Student: The target is a DUF7793 domain-containing protein from Flavobacteriaceae, possibly just one domain of it. Its sequence is: MKKSFENSYATYSLVNNILCVSYKKGQLITLPAAKKIVSDRLRLQDHISLPVLCNISDFQYANYAARNYLAHTGSLLTQAVAIVCADIEQQSMSTYFIDVCVPSVPTRVFLDEPSAFQFLHNYKKVRL

The starting design, a 66-residue minibinder, is: SEEDYKELLKISKEEAKENGLTKKEQDYLYLSGKQLIKDYGFSLPETIKAVKQDVKDILESKKRKQ

The two are predicted to dock like this:
């Protein structure tokens, strides 16, 4: 399946109808970057609403404007979001992000991908 | 440094008090600024500037929600 893409900020891959977005290290994510991240996600989704796994293990900084955009307008065509963190500090920061920005879709924080996929599985649509 | 983290905490509390931010917003500002110093090597002045911009953006977001 050719459902993978990469830009300056992230890599995107479709894994079993879950869209995985892995943030690249060393970027300061401001509003223009957040808009690019979302724009490229939407192009890859081709009008298909999907659950999204956001892997921030490589650590990305995003200012408030970027985070707030991702939580609201940037949640277009997402059914739910799982945030995968590498450590407790990232988990704590992601929890404060949820509390402060109040995302528009079900959003939860995890320390491992298997748990995140399990959560997102509940939001997949099964045609069969 | 420890001195920078202490000053960042002080600034985060002052900004929250002056702008009517919640405790969660105050904690967000501190942790966000600590990331900049610890992981990106920002100076304290650079970090304070980023924190103040985030405060402005938080207030702007609250104004839209009215």
């Amino acid at each position: 399946m050719k459902k993978s893409f990469e830009n300056s900020y992230a890599t995107y891959s479709l894994v079993n109808n879950i869209l995985c977005v892995s943030y690249k290290k060393g970027q300061l994510i401001t509003l223009p970057a957040a808009k690019k991240i979302v724009s490229d996600r939407l192009r890859l989704q081709d009008h298909i609403s999907l659950p999204v796994l956001c892997n921030i293990s490589d650590f990305q900084y995003a200012n408030y404007a970027a985070r707030n955009y991702l939580a609201h307008t940037g949640s277009l065509l997402t059914q739910a979001v799982a945030i995968v963190c590498a450590d407790i500090e990232q988990q704590s920061m992601s929890t404060y992000f949820i509390d402060v920005c109040v995302p528009s879709v079900p959003t939860r924080v995890f320390l491992d991908e298997p748990s995140a996929f399990q959560f997102l599985h509940n939001y997949k649509k099964v045609r069969l | 440094s420890e001195e920078d983290y202490k000053e960042l905490l002080k600034i985060s509390k002052e900004e929250a008090k002056e702008n009517g931010l919640t405790k969660k917003e105050q904690d967000y500002l501190y942790l966000s600024g600590k990331q900049l110093i610890k992981d990106y090597g920002f100076s304290l002045p650079e970090t304070i500037k980023a924190v103040k911009q985030d405060v402005k953006d938080i207030l702007e977001s609250k104004k839209r929600k009215q």

Where does it sit?

Tutor: Its second and third helices lie against target helices bearing Y64, M93 and Y96, and loops bearing L28 and Y61. All structures and outcomes here come from computation, not experiment.

Student: Summarise the binding consequence of the Q35Y candidate.

Tutor: Greatly reduced binding is predicted. On helix 2, glutamine rests against target F59, whereas tyrosine meets target E89 and M93. Binder D27 also loses its hydrogen bond to target Y96, so the ring may displace the helix.

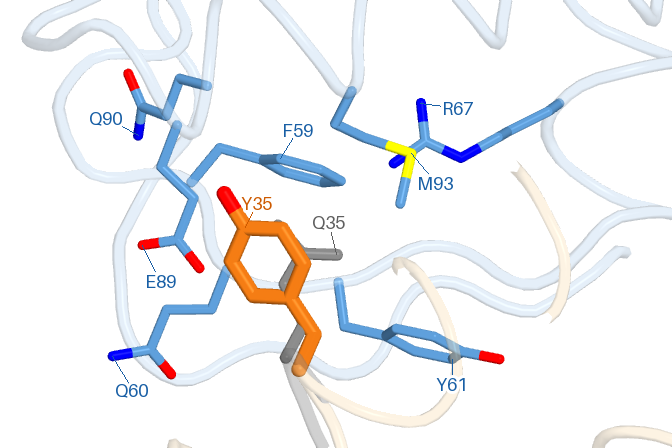
Q35Y near target F59, E89 and M93, with the old side chain gray, the new one orange and target residues blue. Throughout, dashed lines are the polar contacts of just the one model drawn; the text goes by what most predictions agree on, which may be fewer bonds.

Student: Would Y28H be worth keeping?

Tutor: No, predicted binding declines sharply. This helix 2 tyrosine touches target Y64, R67, M93, Y96 and V100 and hydrogen-bonds to R67. With histidine, no reliable placement emerges; a smaller, more polar ring probably covers this patch poorly.

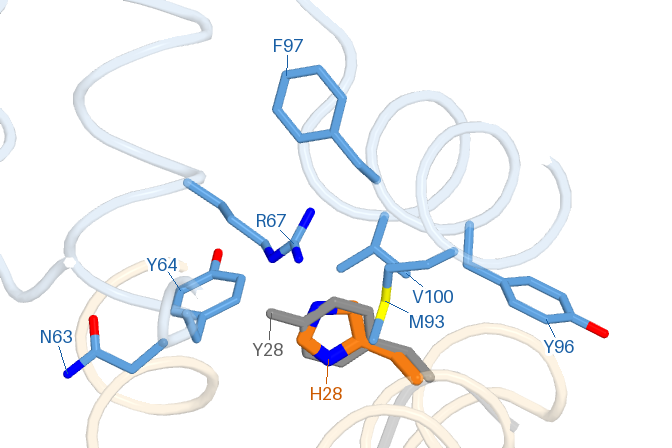
Y28H among target Y64, R67, M93 and Y96.

Student: What's the likely effect of Y28W?

Tutor: A loss in binding is predicted. Tryptophan keeps those neighbours and adds target N63, but the hydrogen bond to R67 goes, as does binder S32's to target Y61. A large ring seems only a partial replacement for tyrosine.

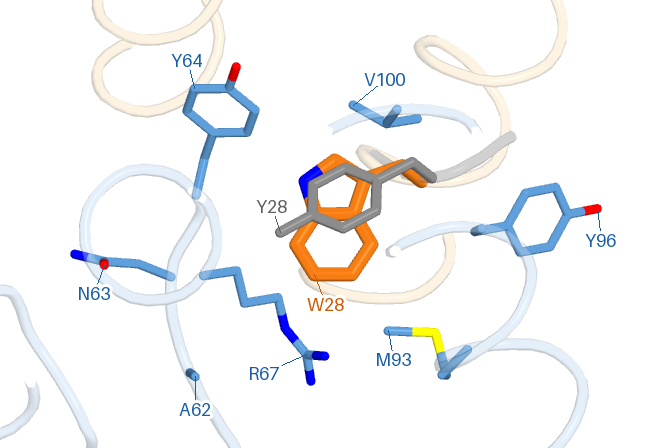
Y28W among target N63, Y64, R67 and Y96.

Student: How's binding affected by L36M?

Tutor: Very negatively, in the prediction. Leucine on helix 2 leans on target Y61, and the methionine candidate cannot be placed with confidence. Leucine's branched shape may suit that ring better than a flexible chain.

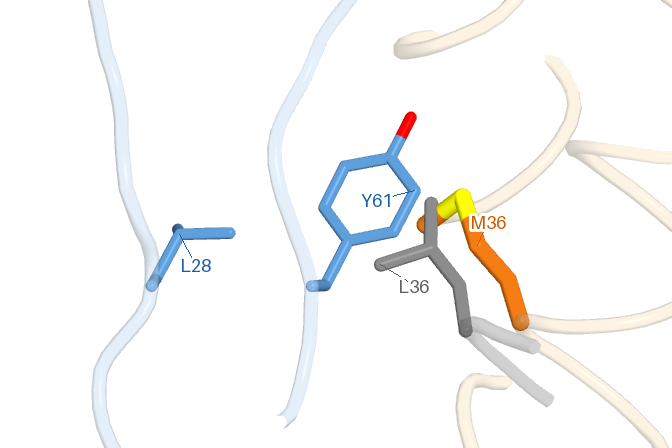
L36M beside target L28 and Y61.

Student: What would you expect S12A with D39N to do to binding?

Tutor: They are predicted to strengthen it, making this the best design so far. Position 12, on helix 1, has no lasting target contact either way, and position 39, on helix 2, leaves target F59. Binder L31 gains target S92 and M93, and binder Q35 gains M93, though binder Y28 and S32 lose their hydrogen bonds. This candidate alone cannot say which substitution helps.

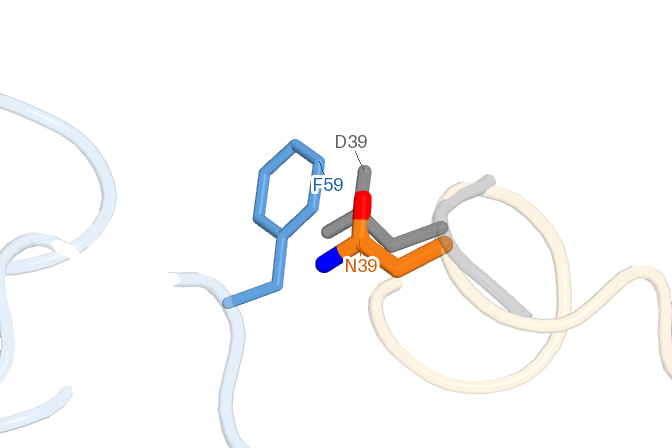
D39N beside target F59.

Student: With those carried forward, summarise the consequence of E46A.

Tutor: Essentially unaltered predicted binding, so it is not kept. Neither side chain at this helix 3 position steadily touches the target, although binder L31 slips from target S92 and M93.

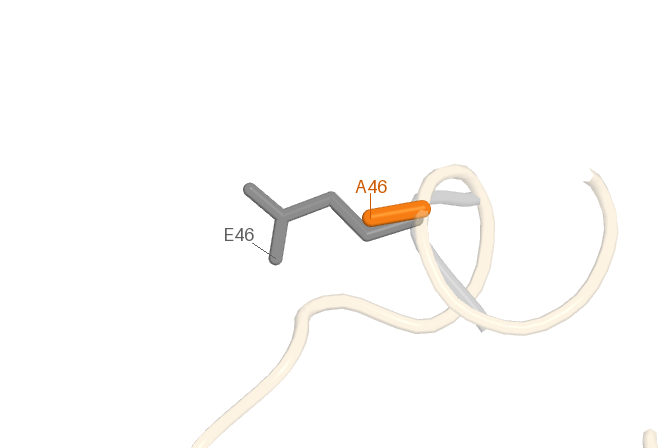
E46A, with no target residue near enough to draw.

Student: Would E25D with Y40G be worth adopting?

Tutor: No, modelled binding declines. On helix 2, the shorter D25 scarcely reaches target V100. Glycine gives up tyrosine's packing against target G26, Q27, L28 and Y61 and its hydrogen bond to Q27's backbone. Either substitution could be responsible.

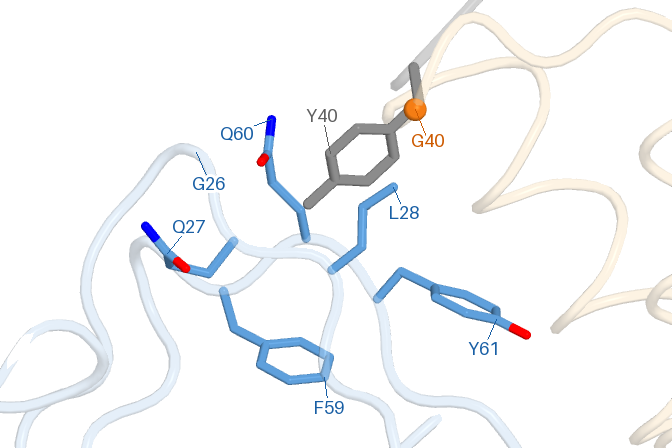
Y40G near target G26, Q27, L28 and Y61.

Student: What's the likely effect of K24Q with D57S?

Tutor: Likely a loss in predicted binding. Lysine on helix 2 lies against target D99, which glutamine only grazes, while position 57 on helix 3 still meets target Y64. Losing a positive charge beside an acid may hurt, but the substitutions aren't separated.

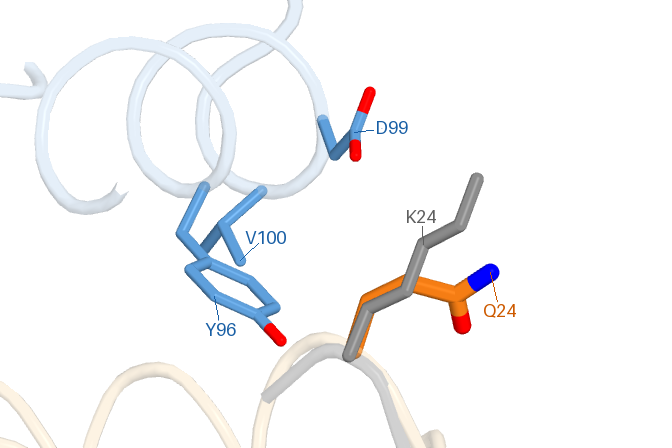
K24Q near target Y96, D99 and V100.

Student: How's binding affected by Y40L with D54Q?

Tutor: Very negatively, by prediction, with no dependable bound arrangement. The pair replaces two hydrogen-bond partners of the target backbone: binder Y40 at Q27, and binder D54, on helix 3, at Y64. The blame cannot be divided.

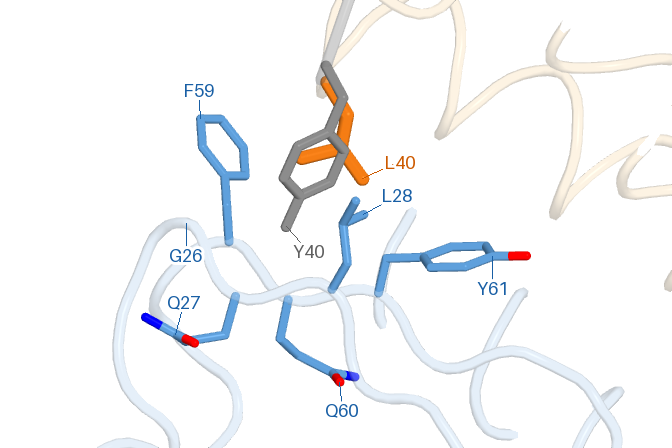
Y40L laid onto the earlier design's pose, near target Q27, L28 and Y61.

Student: What would you expect from S32Y?

Tutor: It is predicted to weaken binding greatly. Serine on helix 2 only brushes target Y61 and M93; tyrosine presses against target N63 and M93. Despite gains elsewhere, binder Y28 leaves target Y96 and binder L36 leaves target Y61, suggesting that the bulk disturbs its neighbours.

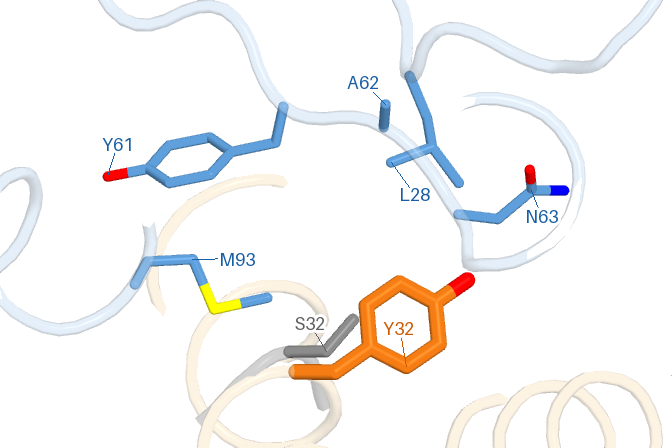
S32Y near target Y61, N63 and M93.

Student: Summarise the binding consequence of D27G.

Tutor: Enhanced predicted binding, so it joins the best design so far. Aspartate on helix 2 touches and hydrogen-bonds to target Y96, while glycine hardly reaches it. The contacts don't explain this gain.

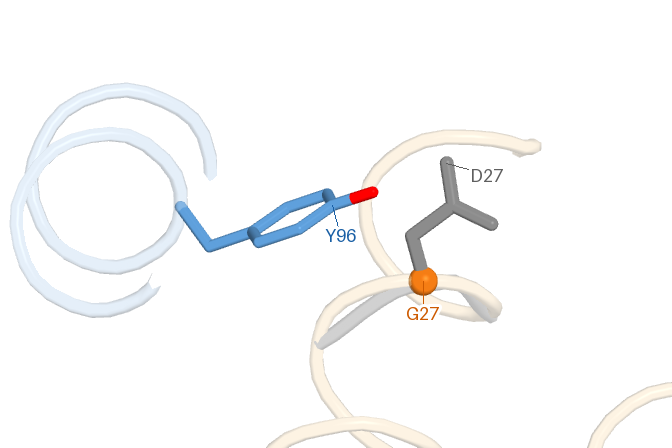
D27G beside target Y96.

Student: Would I58V be worth keeping?

Tutor: No, computed binding declines. Both side chains meet target Y64 from helix 3, and binder N39 and Y40 even gain hydrogen bonds to the target backbone. Valine, one carbon smaller, may cover the ring less fully.

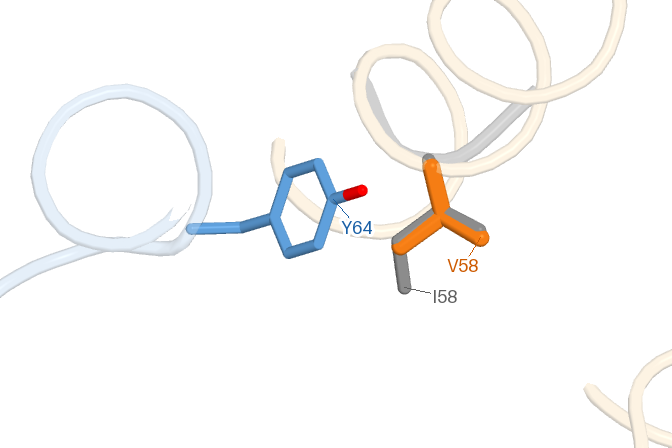
I58V beside target Y64.

Student: What's the likely effect of N39D?

Tutor: A loss is predicted. Asparagine now rests against target Q60, which aspartate only skims. This reversal isolates one of the earlier paired substitutions and suggests that a neutral amide suits this loop better than a negative charge.

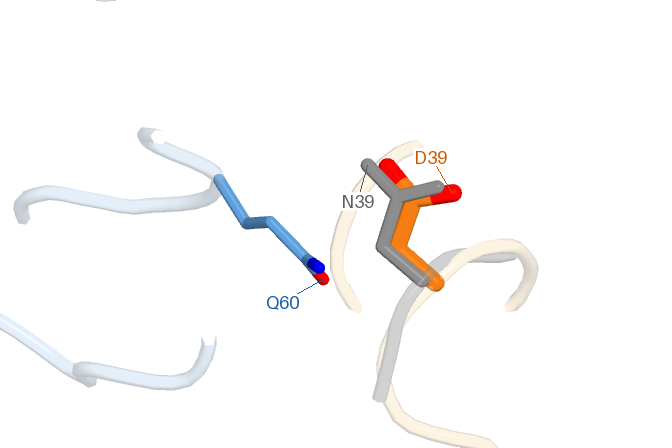
N39D beside target Q60.

Student: How's binding affected by Y40M?

Tutor: Positively, in the prediction, and this becomes the best design so far. Methionine loses target Q27 but retains L28, Q60 and Y61. Binder N39 gains hydrogen bonds with target Q60, and binder Q35 with target R67. Replacing tyrosine may let these neighbours settle closer.

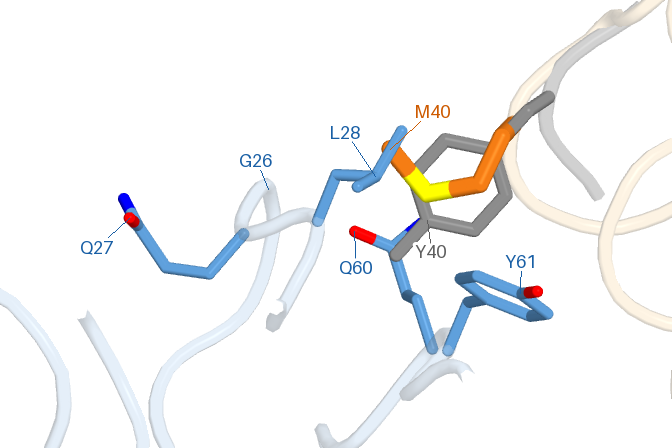
Y40M near target Q27, L28, Q60 and Y61.

Student: What would you expect D54M to do to binding?

Tutor: It is expected to weaken it greatly; the candidate finds no convincing position on the target. Methionine cannot reproduce aspartate's hydrogen bond to the backbone of target Y64, which may anchor helix 3.

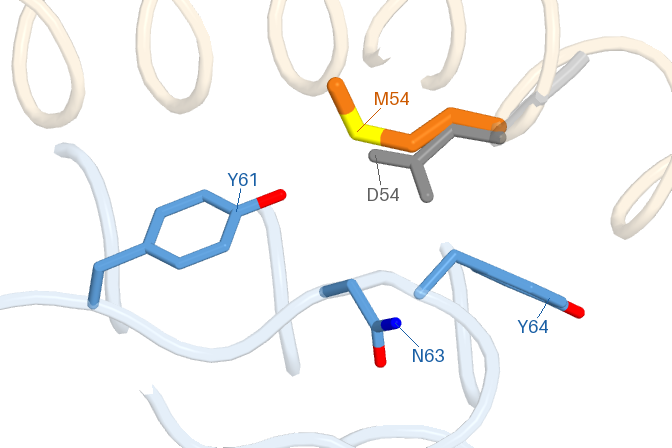
D54M laid onto the earlier design's pose, near target Y61, N63 and Y64.

Student: Summarise the consequence of M40F.

Tutor: Practically unaltered predicted binding, so methionine stays. Phenylalanine adds target G26 and Q27, but two hydrogen bonds are lost: binder Q35's to target R67, and the one from binder N39's backbone to target Q60. These changes may cancel.

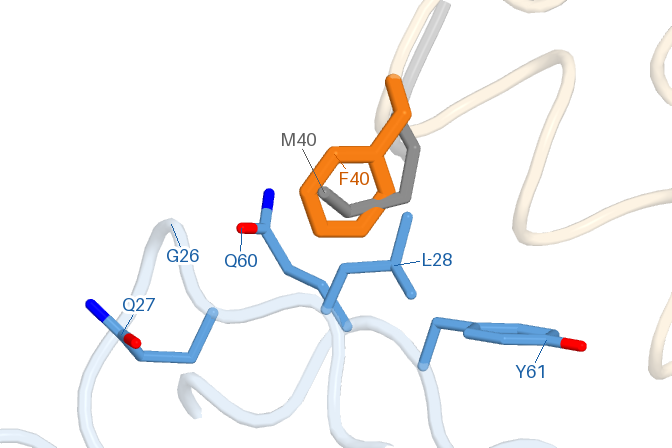
M40F near target G26, Q27, L28 and Q60.

Student: Would S61V be worth adopting?

Tutor: Not especially; modelled binding barely changes. Valine on helix 3 still touches target Y64 without serine's hydrogen bond, so that bond appears dispensable.

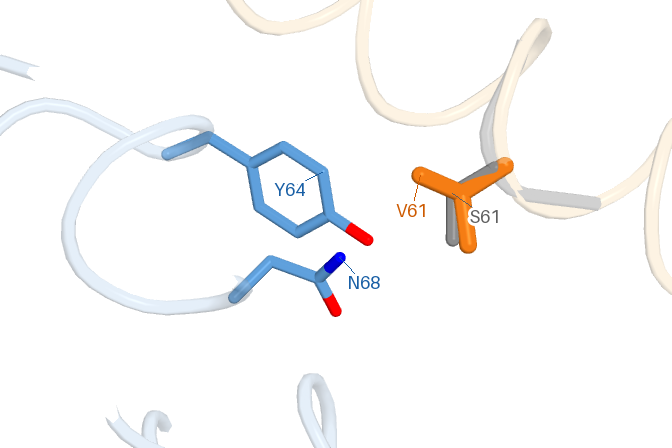
S61V beside target Y64 and N68.

Student: What's the likely effect of I58L?

Tutor: No real change is predicted, so isoleucine stays. Leucine also lies against target Y64, and binder S61 gains a hydrogen bond to target N68. Given valine's result, size seems to matter more here than branching.

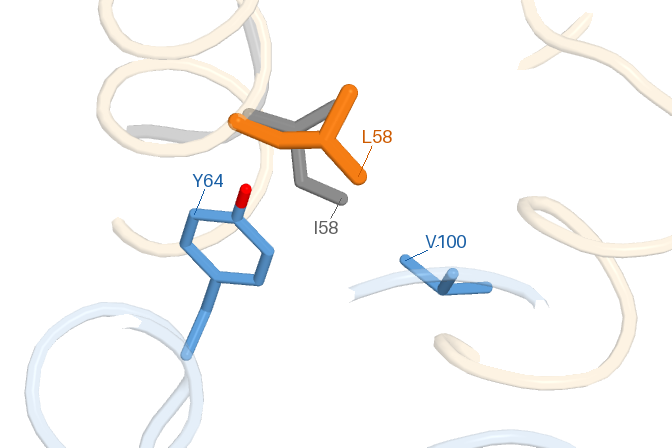
I58L near target Y64 and V100.

Student: Which design is best overall?

Tutor: The one carrying S12A, D27G, D39N and Y40M. It is predicted to bind far better than the start, with a confidently modelled interface. Its sequence is: SEEDYKELLKIAKEEAKENGLTKKEQGYLYLSGKQLIKNMGFSLPETIKAVKQDVKDILESKKRKQ

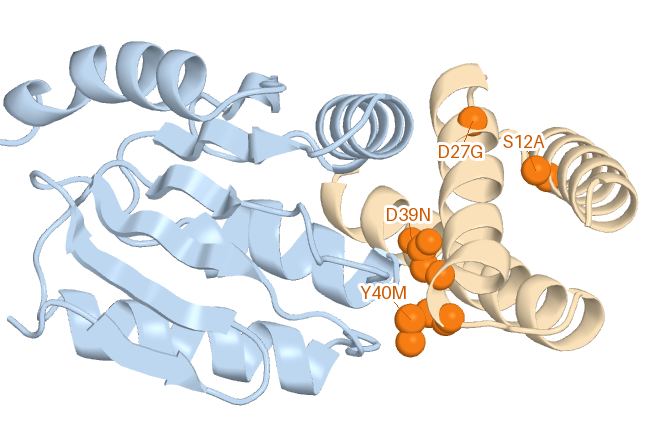
The whole final complex, with the target pale blue, the binder pale orange and side chains that differ from the start as orange spheres.

Student: What does this target want from a binder?

Tutor: On binder helix 2, the predictions favor tyrosine at 28 against the patch around target M93 and Y96, and leucine at 36 against target Y61. Near target Q60 and L28, they favor neutral asparagine at 39 and a sizeable nonpolar side chain, methionine or phenylalanine, at 40. Glycine is preferred to aspartate at 27, for unclear reasons. Binder L31's packing and binder K38's salt bridge to target E89 also appear in the final interface, though neither position is varied.

On helix 3, they favor surrounding target Y64, with aspartate at 54 for its backbone and isoleucine or leucine at 58 for packing, while binder position 61 accepts serine or valine.

They argue against tyrosine at binder positions 32 or 35, histidine or tryptophan at 28, methionine at 36 or 54, aspartate at 39, and shrinking 58 to valine.